# Fitting a minibinder to an acyl carrier protein

A lone glutamate stands beside a leucine-rich patch on the target, an acyl carrier protein from Rhodobacterales. An 86-residue minibinder covers this site. All structures and binding effects described here come from computation rather than experiment.

Target sequence: MSSIATITTSIAKVRSDLDPEWLEPDTRMRADLGLTSIDLLNVLALVTQSIGKKIMYEPLLLPEGKPRAELTIGELAAFVDDNLDAAEPDVVAM

Starting binder: KKKKKKDEDEEDIEDRIFAIFLRAMDYFDDPDEIIEYLIEKGKELIKDHDGDPDIYKLFGQLGQVLNVYTGDEEKVKKFIEELEKV

A model of the two together, with the target as the first chain:
Amino acid sequence: MSSIATITTSIAKVRSDLDPEWLEPDTRMRADLGLTSIDLLNVLALVTQSIGKKIMYEPLLLPEGKPRAELTIGELAAFVDDNLDAAEPDVVAM
Amino acid sequence: KKKKKKDEDEEDIEDRIFAIFLRAMDYFDDPDEIIEYLIEKGKELIKDHDGDPDIYKLFGQLGQVLNVYTGDEEKVKKFIEELEKV
């Protein structure tokens, strides 16, 4: 399952009025979809749960310690993909 | 380094709550540690904003997020109860 599909499915679970087929990589999560910060936290939780692997969202979502003003689906998907590519848990859980 | 509030009032309760929850989920795997971090930072937020009732409302709305991450409905309930003591 692609990261975009995982994200769009998760968005639709949080906002059932949104059809995942209408969500595209350049769709802006706040401006186009009206997702609140609480909605976004729910989406991130579902994405993490669906992937089954912890992703550290702070670099993406709190640049310089402040929430970024806007995020597209594609930007989130690219970040998730980068973390999946790099993120074998090389820190072996003992 | 102490960060000054940009303009006292209209920021950013929602922004601070977002940061607190995102960091709690990023930094900790253990539900007890997540809840303890959220309590600590939530009380700071409440004090910084003179007990603004919007803070309690927003934390209440995040109960589902907490339930997903902690898996313990009683810990979520206790989190809300602890914040109300401030």

The binder's second helix runs across target Leu41 and Leu62 toward that glutamate, Glu58, while its fourth helix lies along target Ile38, Asn42 and Ala45. Each step is made on, and compared with, the best design so far, called the incumbent. Substitutions carry forward only when the result ranks higher.

## The hydrophobic patch and its surroundings

Step 1. What does F18Y+F28L do to the starting binder?

Prediction: The rank barely moves. Binder Tyr18 keeps the phenylalanine's contacts except target Leu61, and residue 28 still hydrogen-bonds to target Lys54 through its backbone, which needs no particular side chain.

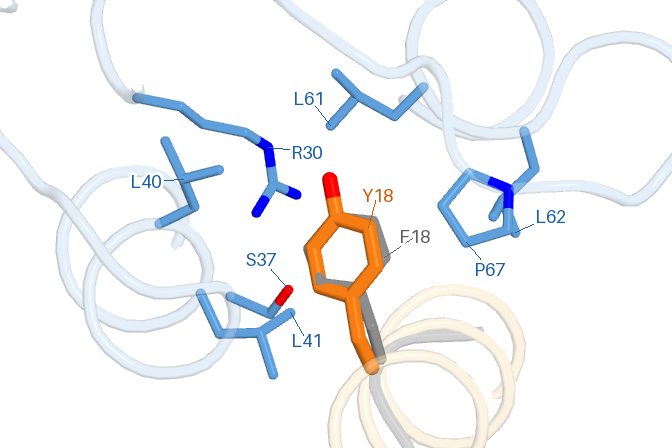
F18Y among target Ser37, Leu40, Leu41, Leu61, Leu62 and Pro67, with the old side chain gray, the new one orange and target residues blue. The close-ups each come from a single predicted structure, whose polar contacts are dashed; a bond that most other predictions lack is treated as absent in the text.

Step 2. How does K3N+D9L fare?

Prediction: Predicted affinity is essentially unchanged. Both positions lie near the binder's amino terminus, and neither touches the target consistently before or after.

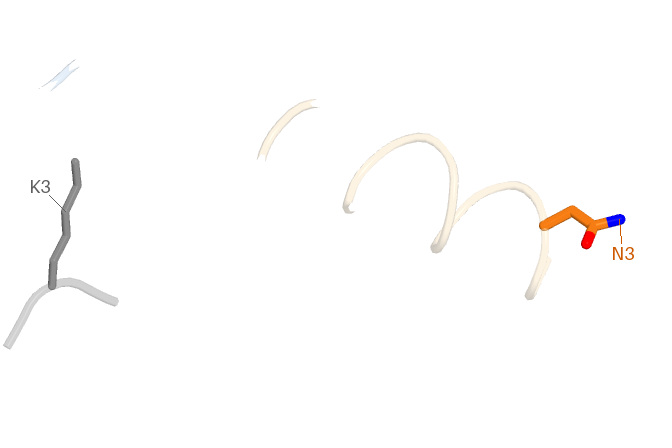
K3N, with the old binder overlaid on the new pose and no target residue close enough to draw.

Step 3. What follows from L22I+V65I?

Prediction: The design ranks about level with the incumbent. Binder Ile22 keeps the leucine's contacts and adds target Glu58, while Ile65, like the valine, rests on target Leu41 and Asn42. Both sites seem to accept a similar aliphatic shape.

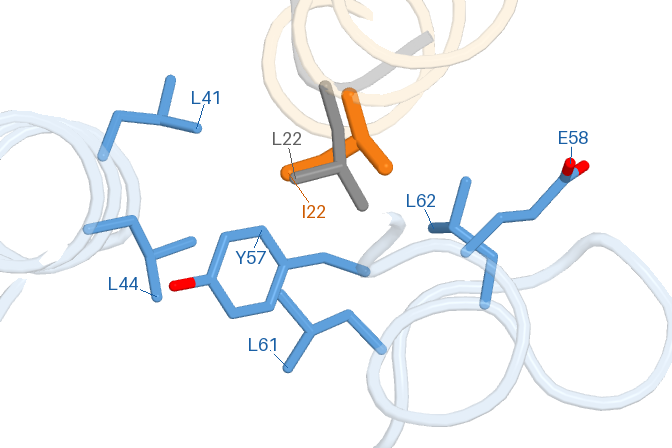
L22I beside target Leu41, Tyr57, Glu58, Leu61 and Leu62.

Step 4. How does L22R+L62M compare?

Prediction: Predicted affinity decreases sharply. Binder residue 22 loses target Leu41 on becoming arginine, whereas Met62 retains target Ile38 and Leu41. A charge among hydrophobic side chains is the likelier cause, although the methionine is not tested alone.

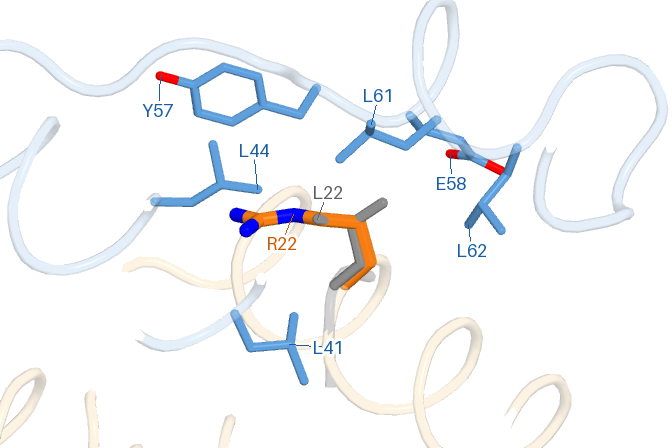
L22R with target Leu41, Tyr57, Leu61 and Leu62.

Step 5. What is the effect of D15R+D29N?

Prediction: The rank holds steady. Binder residue 15 still touches target Pro67, and Asn29 replaces the aspartate's salt bridge to target Lys54 with a hydrogen bond. Neither negative charge appears essential.

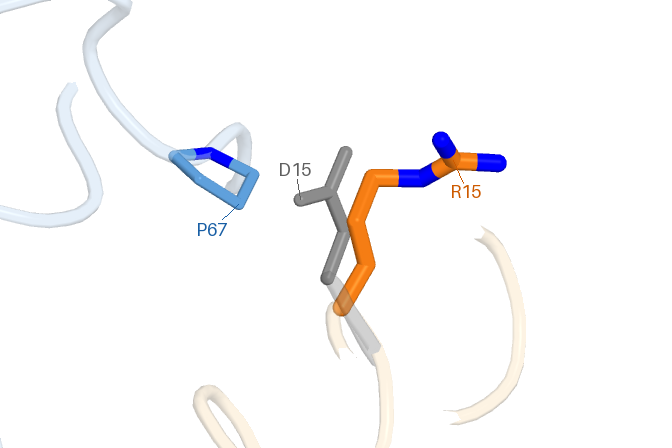
D15R next to target Pro67.

## The fourth helix and its neighbors

Step 6. Where does M25F+V68I rank?

Prediction: It ranks higher and becomes the incumbent. Binder Phe25 keeps the methionine's backbone hydrogen bond to target Lys54, while Ile68 stays on target Ala45 and loses Gln49. These contacts do not explain the gain, and neither substitution can be credited alone.

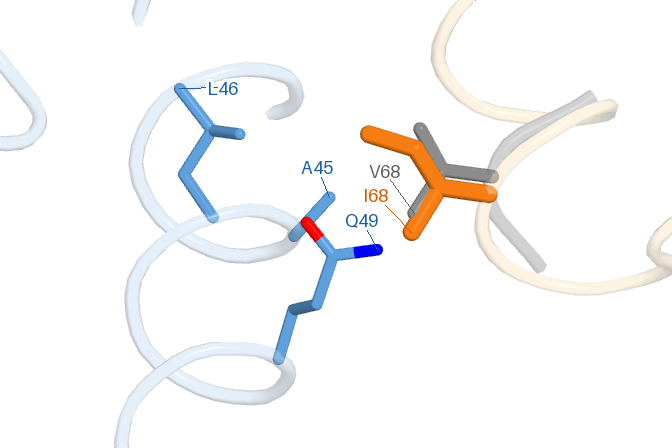
V68I facing target Ala45, Leu46 and Gln49.

Step 7. What happens with F25Y+L62E?

Prediction: The pair is predicted to diminish binding greatly. Binder Leu62 touches target Ile38 and Leu41, but glutamate there reaches only Ile38. Binder Tyr25 preserves the backbone bond, so the cost probably comes from drawing a carboxylate out of water onto a nonpolar surface.

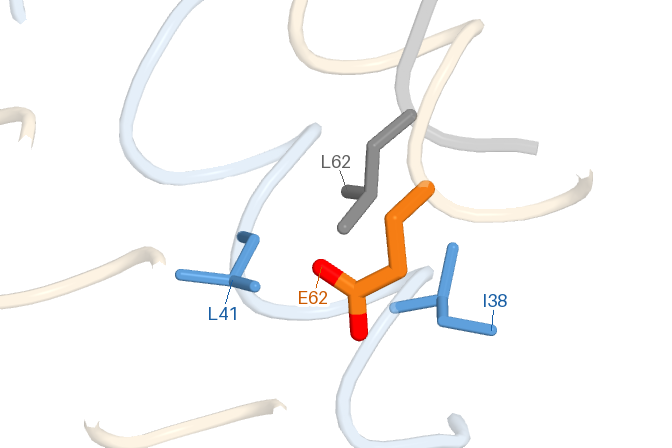
L62E near target Ile38 and Leu41.

Step 8. How does R23Q+L62A fare?

Prediction: It ranks lower. Binder Gln23 trades a salt bridge with target Glu58 for a hydrogen bond, and Ala62 only grazes target Ile38 and Leu41, which the leucine covers. Lost hydrophobic packing is a plausible cause, though both substitutions may contribute.

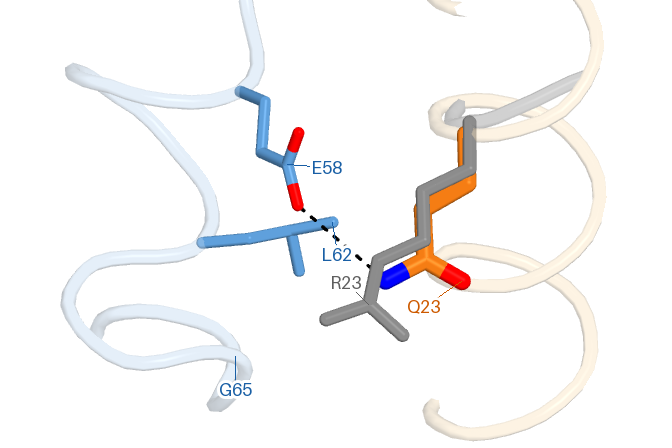
R23Q with target Glu58, Leu62 and Gly65.

## Around the target's Pro67 loop

Step 9. What does D15Y+F21W do?

Prediction: The design ranks far lower. Binder Tyr15 keeps target Pro67, adds Leu62 and hydrogen-bonds to the Gly65 backbone, while binder Trp21 stays on target Leu41. However, binder Arg23 and Tyr27 lose packing against target Leu62 and Glu58, respectively. The added bulk may disturb how the second helix sits.

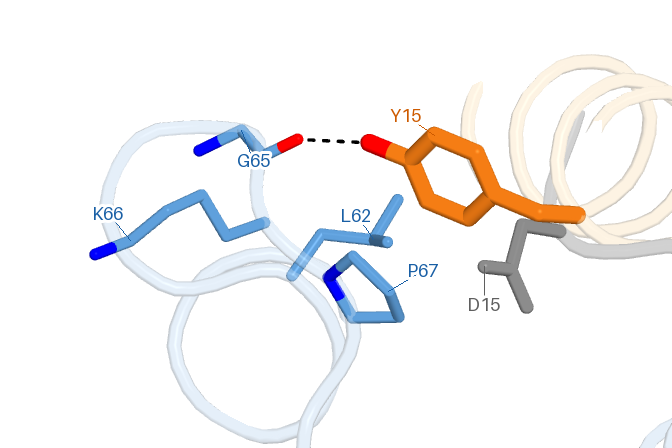
D15Y alongside target Leu62, Gly65, Lys66 and Pro67.

Step 10. What comes of A19V+P31S?

Prediction: Modelled binding stays about the same. Binder Val19 extends the alanine's contact with target Leu62 to Pro67, without evident benefit here. Residue 31, in the binder's third helix, has no lasting target contact in either form.

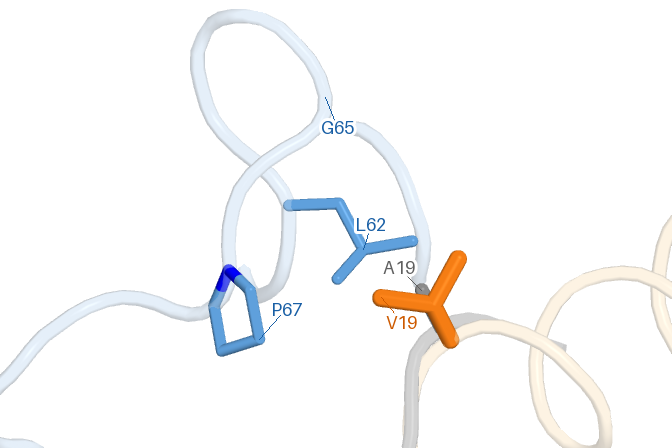
A19V near target Leu62, Gly65 and Pro67.

## The rim from target Lys54 to Glu58

Step 11. How does D26S+Y69I compare?

Prediction: It roughly ties with the incumbent. Binder Ser26 gives up the aspartate's contacts with target Lys54, Met56 and Tyr57, leaving a hydrogen bond to Glu58, and binder residue 69 loses target Ala45. Relief of repulsion between the aspartate and target Glu58 may offset these losses.

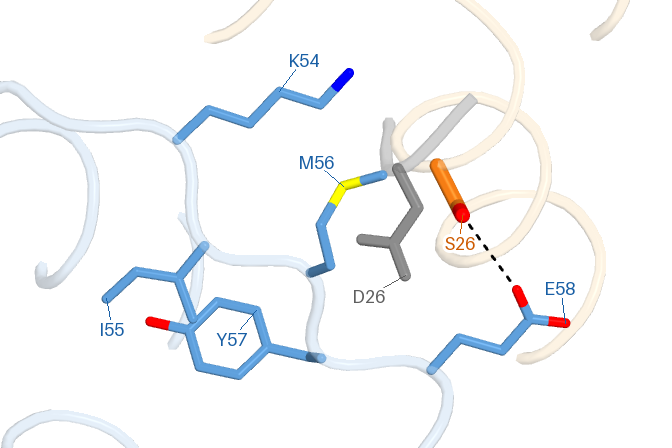
D26S beside target Lys54, Met56, Tyr57 and Glu58.

Step 12. What is the effect of D26E+V65Q?

Prediction: Computed affinity decreases steeply. Binder Glu26 keeps the aspartate's interactions, including its like-charge approach to target Glu58, and adds packing on Tyr57. Binder residue 65 shifts from target Asn42 to Leu41 and Ala45, hydrogen-bonding to the Leu41 backbone. Burying its amide may cost more than that bond repays, though the longer acid could also contribute.

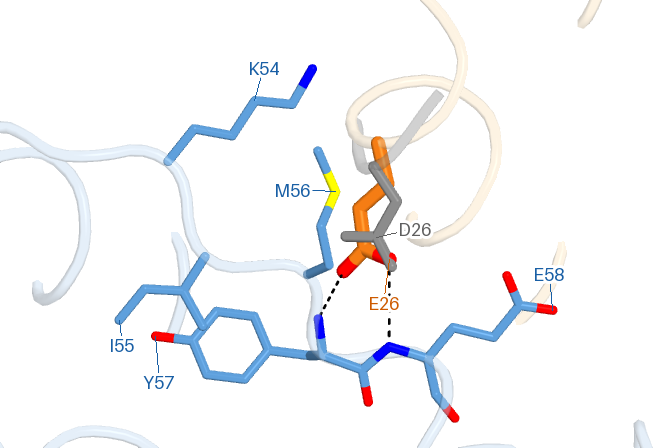
D26E along target Lys54, Met56, Tyr57 and Glu58.

Step 13. Where does R23D+F25E rank?

Prediction: It ranks much lower. Binder Asp23 turns the salt bridge with target Glu58 into a meeting of like charges. Binder Glu25 keeps its backbone bond, but neighboring Asp26 loses hydrogen bonds to target Lys54 and Tyr57. The clustered acids probably repel target Glu58.

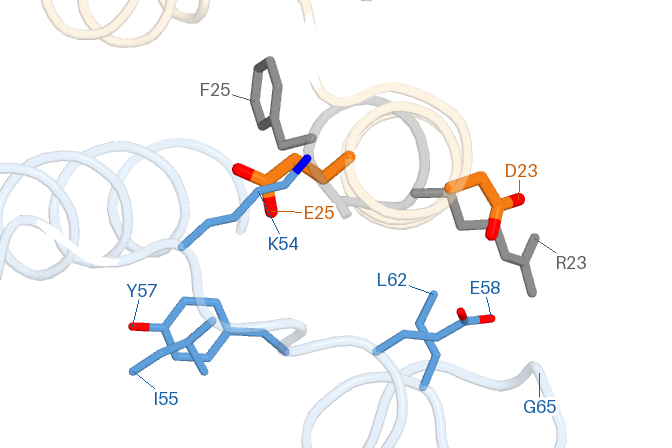
R23D+F25E with target Lys54, Tyr57, Glu58 and Leu62.

Step 14. What happens with D26M+Y27W?

Prediction: Expected affinity changes little. Binder Met26 exchanges the aspartate's hydrogen bonds and charge for packing on target Lys54, Met56 and Tyr57. Binder Trp27, like the tyrosine, hydrogen-bonds to target Glu58. This rim seems to accept either polar or nonpolar contact.

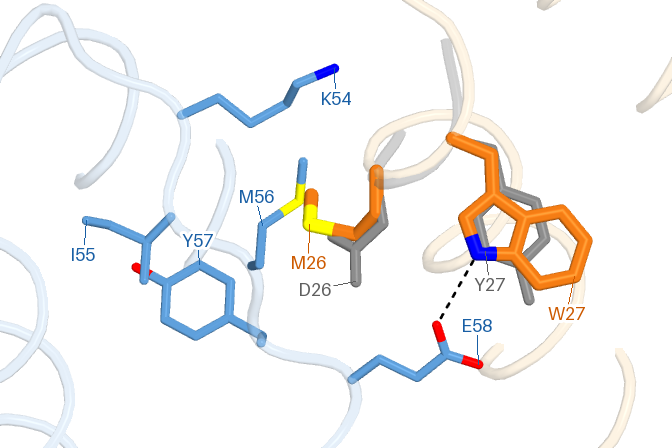
D26M+Y27W against target Lys54, Met56, Tyr57 and Glu58.

## The second helix over target Leu41

Step 15. What does A19V+L22I do?

Prediction: The pair is predicted to boost binding and joins the incumbent. Binder Val19 adds target Pro67, and Ile22 gains target Leu41 and Glu58 while giving up Leu61. Binder Tyr27 loses its hold on target Glu58. Each substitution appears in an earlier neutral pair, so the benefit may depend on combining these branched side chains or on the surrounding sequence.

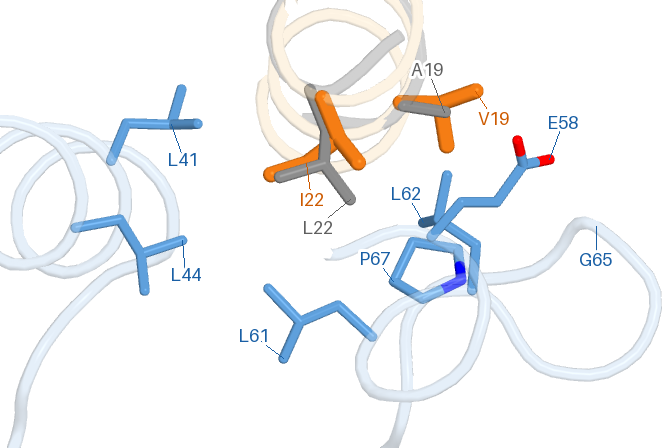
A19V+L22I among target Leu41, Glu58, Leu61, Leu62 and Pro67.

Step 16. How does I22Q+F25W fare?

Prediction: It ranks far lower. Binder Gln22 loses target Tyr57 and Glu58 and places an amide among target Leu41, Leu61 and Leu62. Binder Trp25 adds contacts with target Thr48 and Ile55, but binder Asp26 loses hydrogen bonds. Buried polarity, crowding by the tryptophan, or both could be responsible.

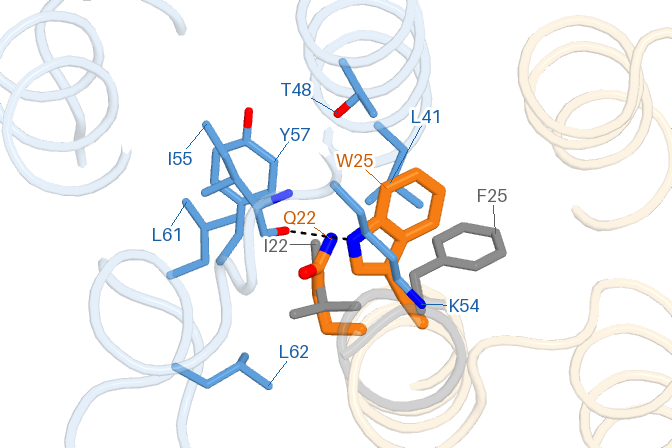
I22Q+F25W with target Leu41, Thr48, Lys54, Ile55, Tyr57 and Leu62.

Step 17. What follows from I22L+R23P?

Prediction: The rank is about unchanged. Binder Leu22 stays on the hydrophobic patch, and Pro23 abandons the salt bridge to target Glu58 while touching target Leu62. Proline usually strains a helix, but new hydrogen bonds from binder Glu14 and Asp15 to target Thr36 and Ser37 may compensate.

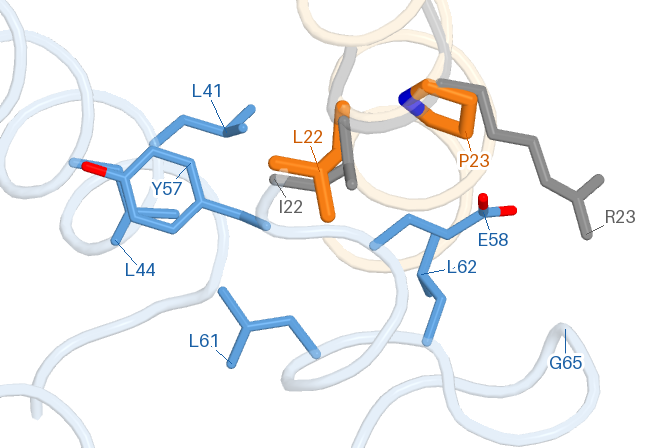
I22L+R23P near target Leu41, Tyr57, Glu58, Leu61 and Leu62.

Step 18. How does E11Y+F21Y compare?

Prediction: Predicted affinity decreases. Binder residue 11 has no persistent target contact, and residue 21 touches target Leu41 either way, so the contacts offer no explanation. The added hydroxyl at position 21 may suit its nonpolar setting poorly.

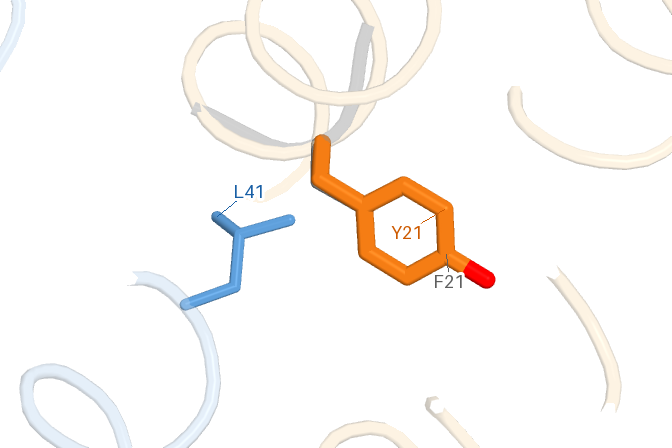
F21Y beside target Leu41.

Step 19. What comes of F21M+F28N?

Prediction: Predicted affinity increases, making this the incumbent. Binder Met21 keeps target Leu41, and residue 28 still only brushes target Lys54. Binder Arg23 gains packing on target Glu58, while binder Tyr27 touches target Met56 and regains its Glu58 hydrogen bond. Flexible methionine may let the helix settle, though the asparagine could share the credit.

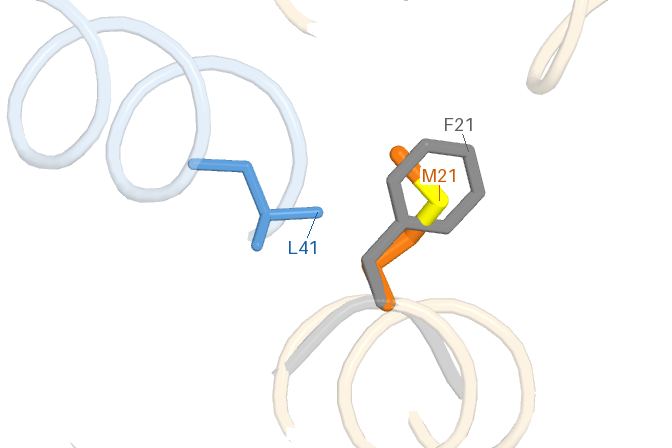
F21M beside target Leu41.

## The whole interface

The best design carries A19V+F21M+L22I+M25F+F28N+V68I. It ranks far higher than the start, and its interface is predicted with confidence.

Final binder: KKKKKKDEDEEDIEDRIFVIMIRAFDYNDDPDEIIEYLIEKGKELIKDHDGDPDIYKLFGQLGQVLNIYTGDEEKVKKFIEELEKV

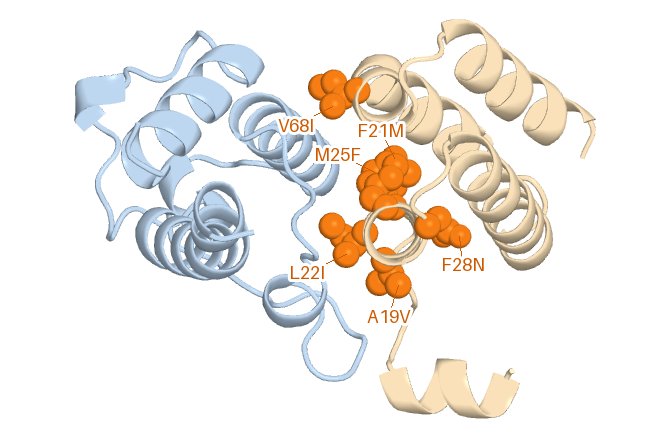
The final complex, with the target pale blue, the binder pale orange and side chains that differ from the start as orange spheres.

Because substitutions come in pairs, preferences at single positions are inferences. The predictions favor a hydrophobic binder face over target Leu41, Leu62 and Pro67: an aromatic ring at 18, valine at 19 together with isoleucine at 22, and methionine at 21. They also favor keeping binder Leu62 against target Ile38, an aliphatic residue at binder position 65, and binder Phe25 paired with Ile68.

The rim near target Lys54 and Glu58 is more permissive, since the salt bridges from binder Arg23 and Asp29 can each disappear with little change in rank. The predictions disfavor charged or polar side chains at binder positions 22, 62 and 65, alanine at 62, larger rings at 21, and additional acids near target Glu58.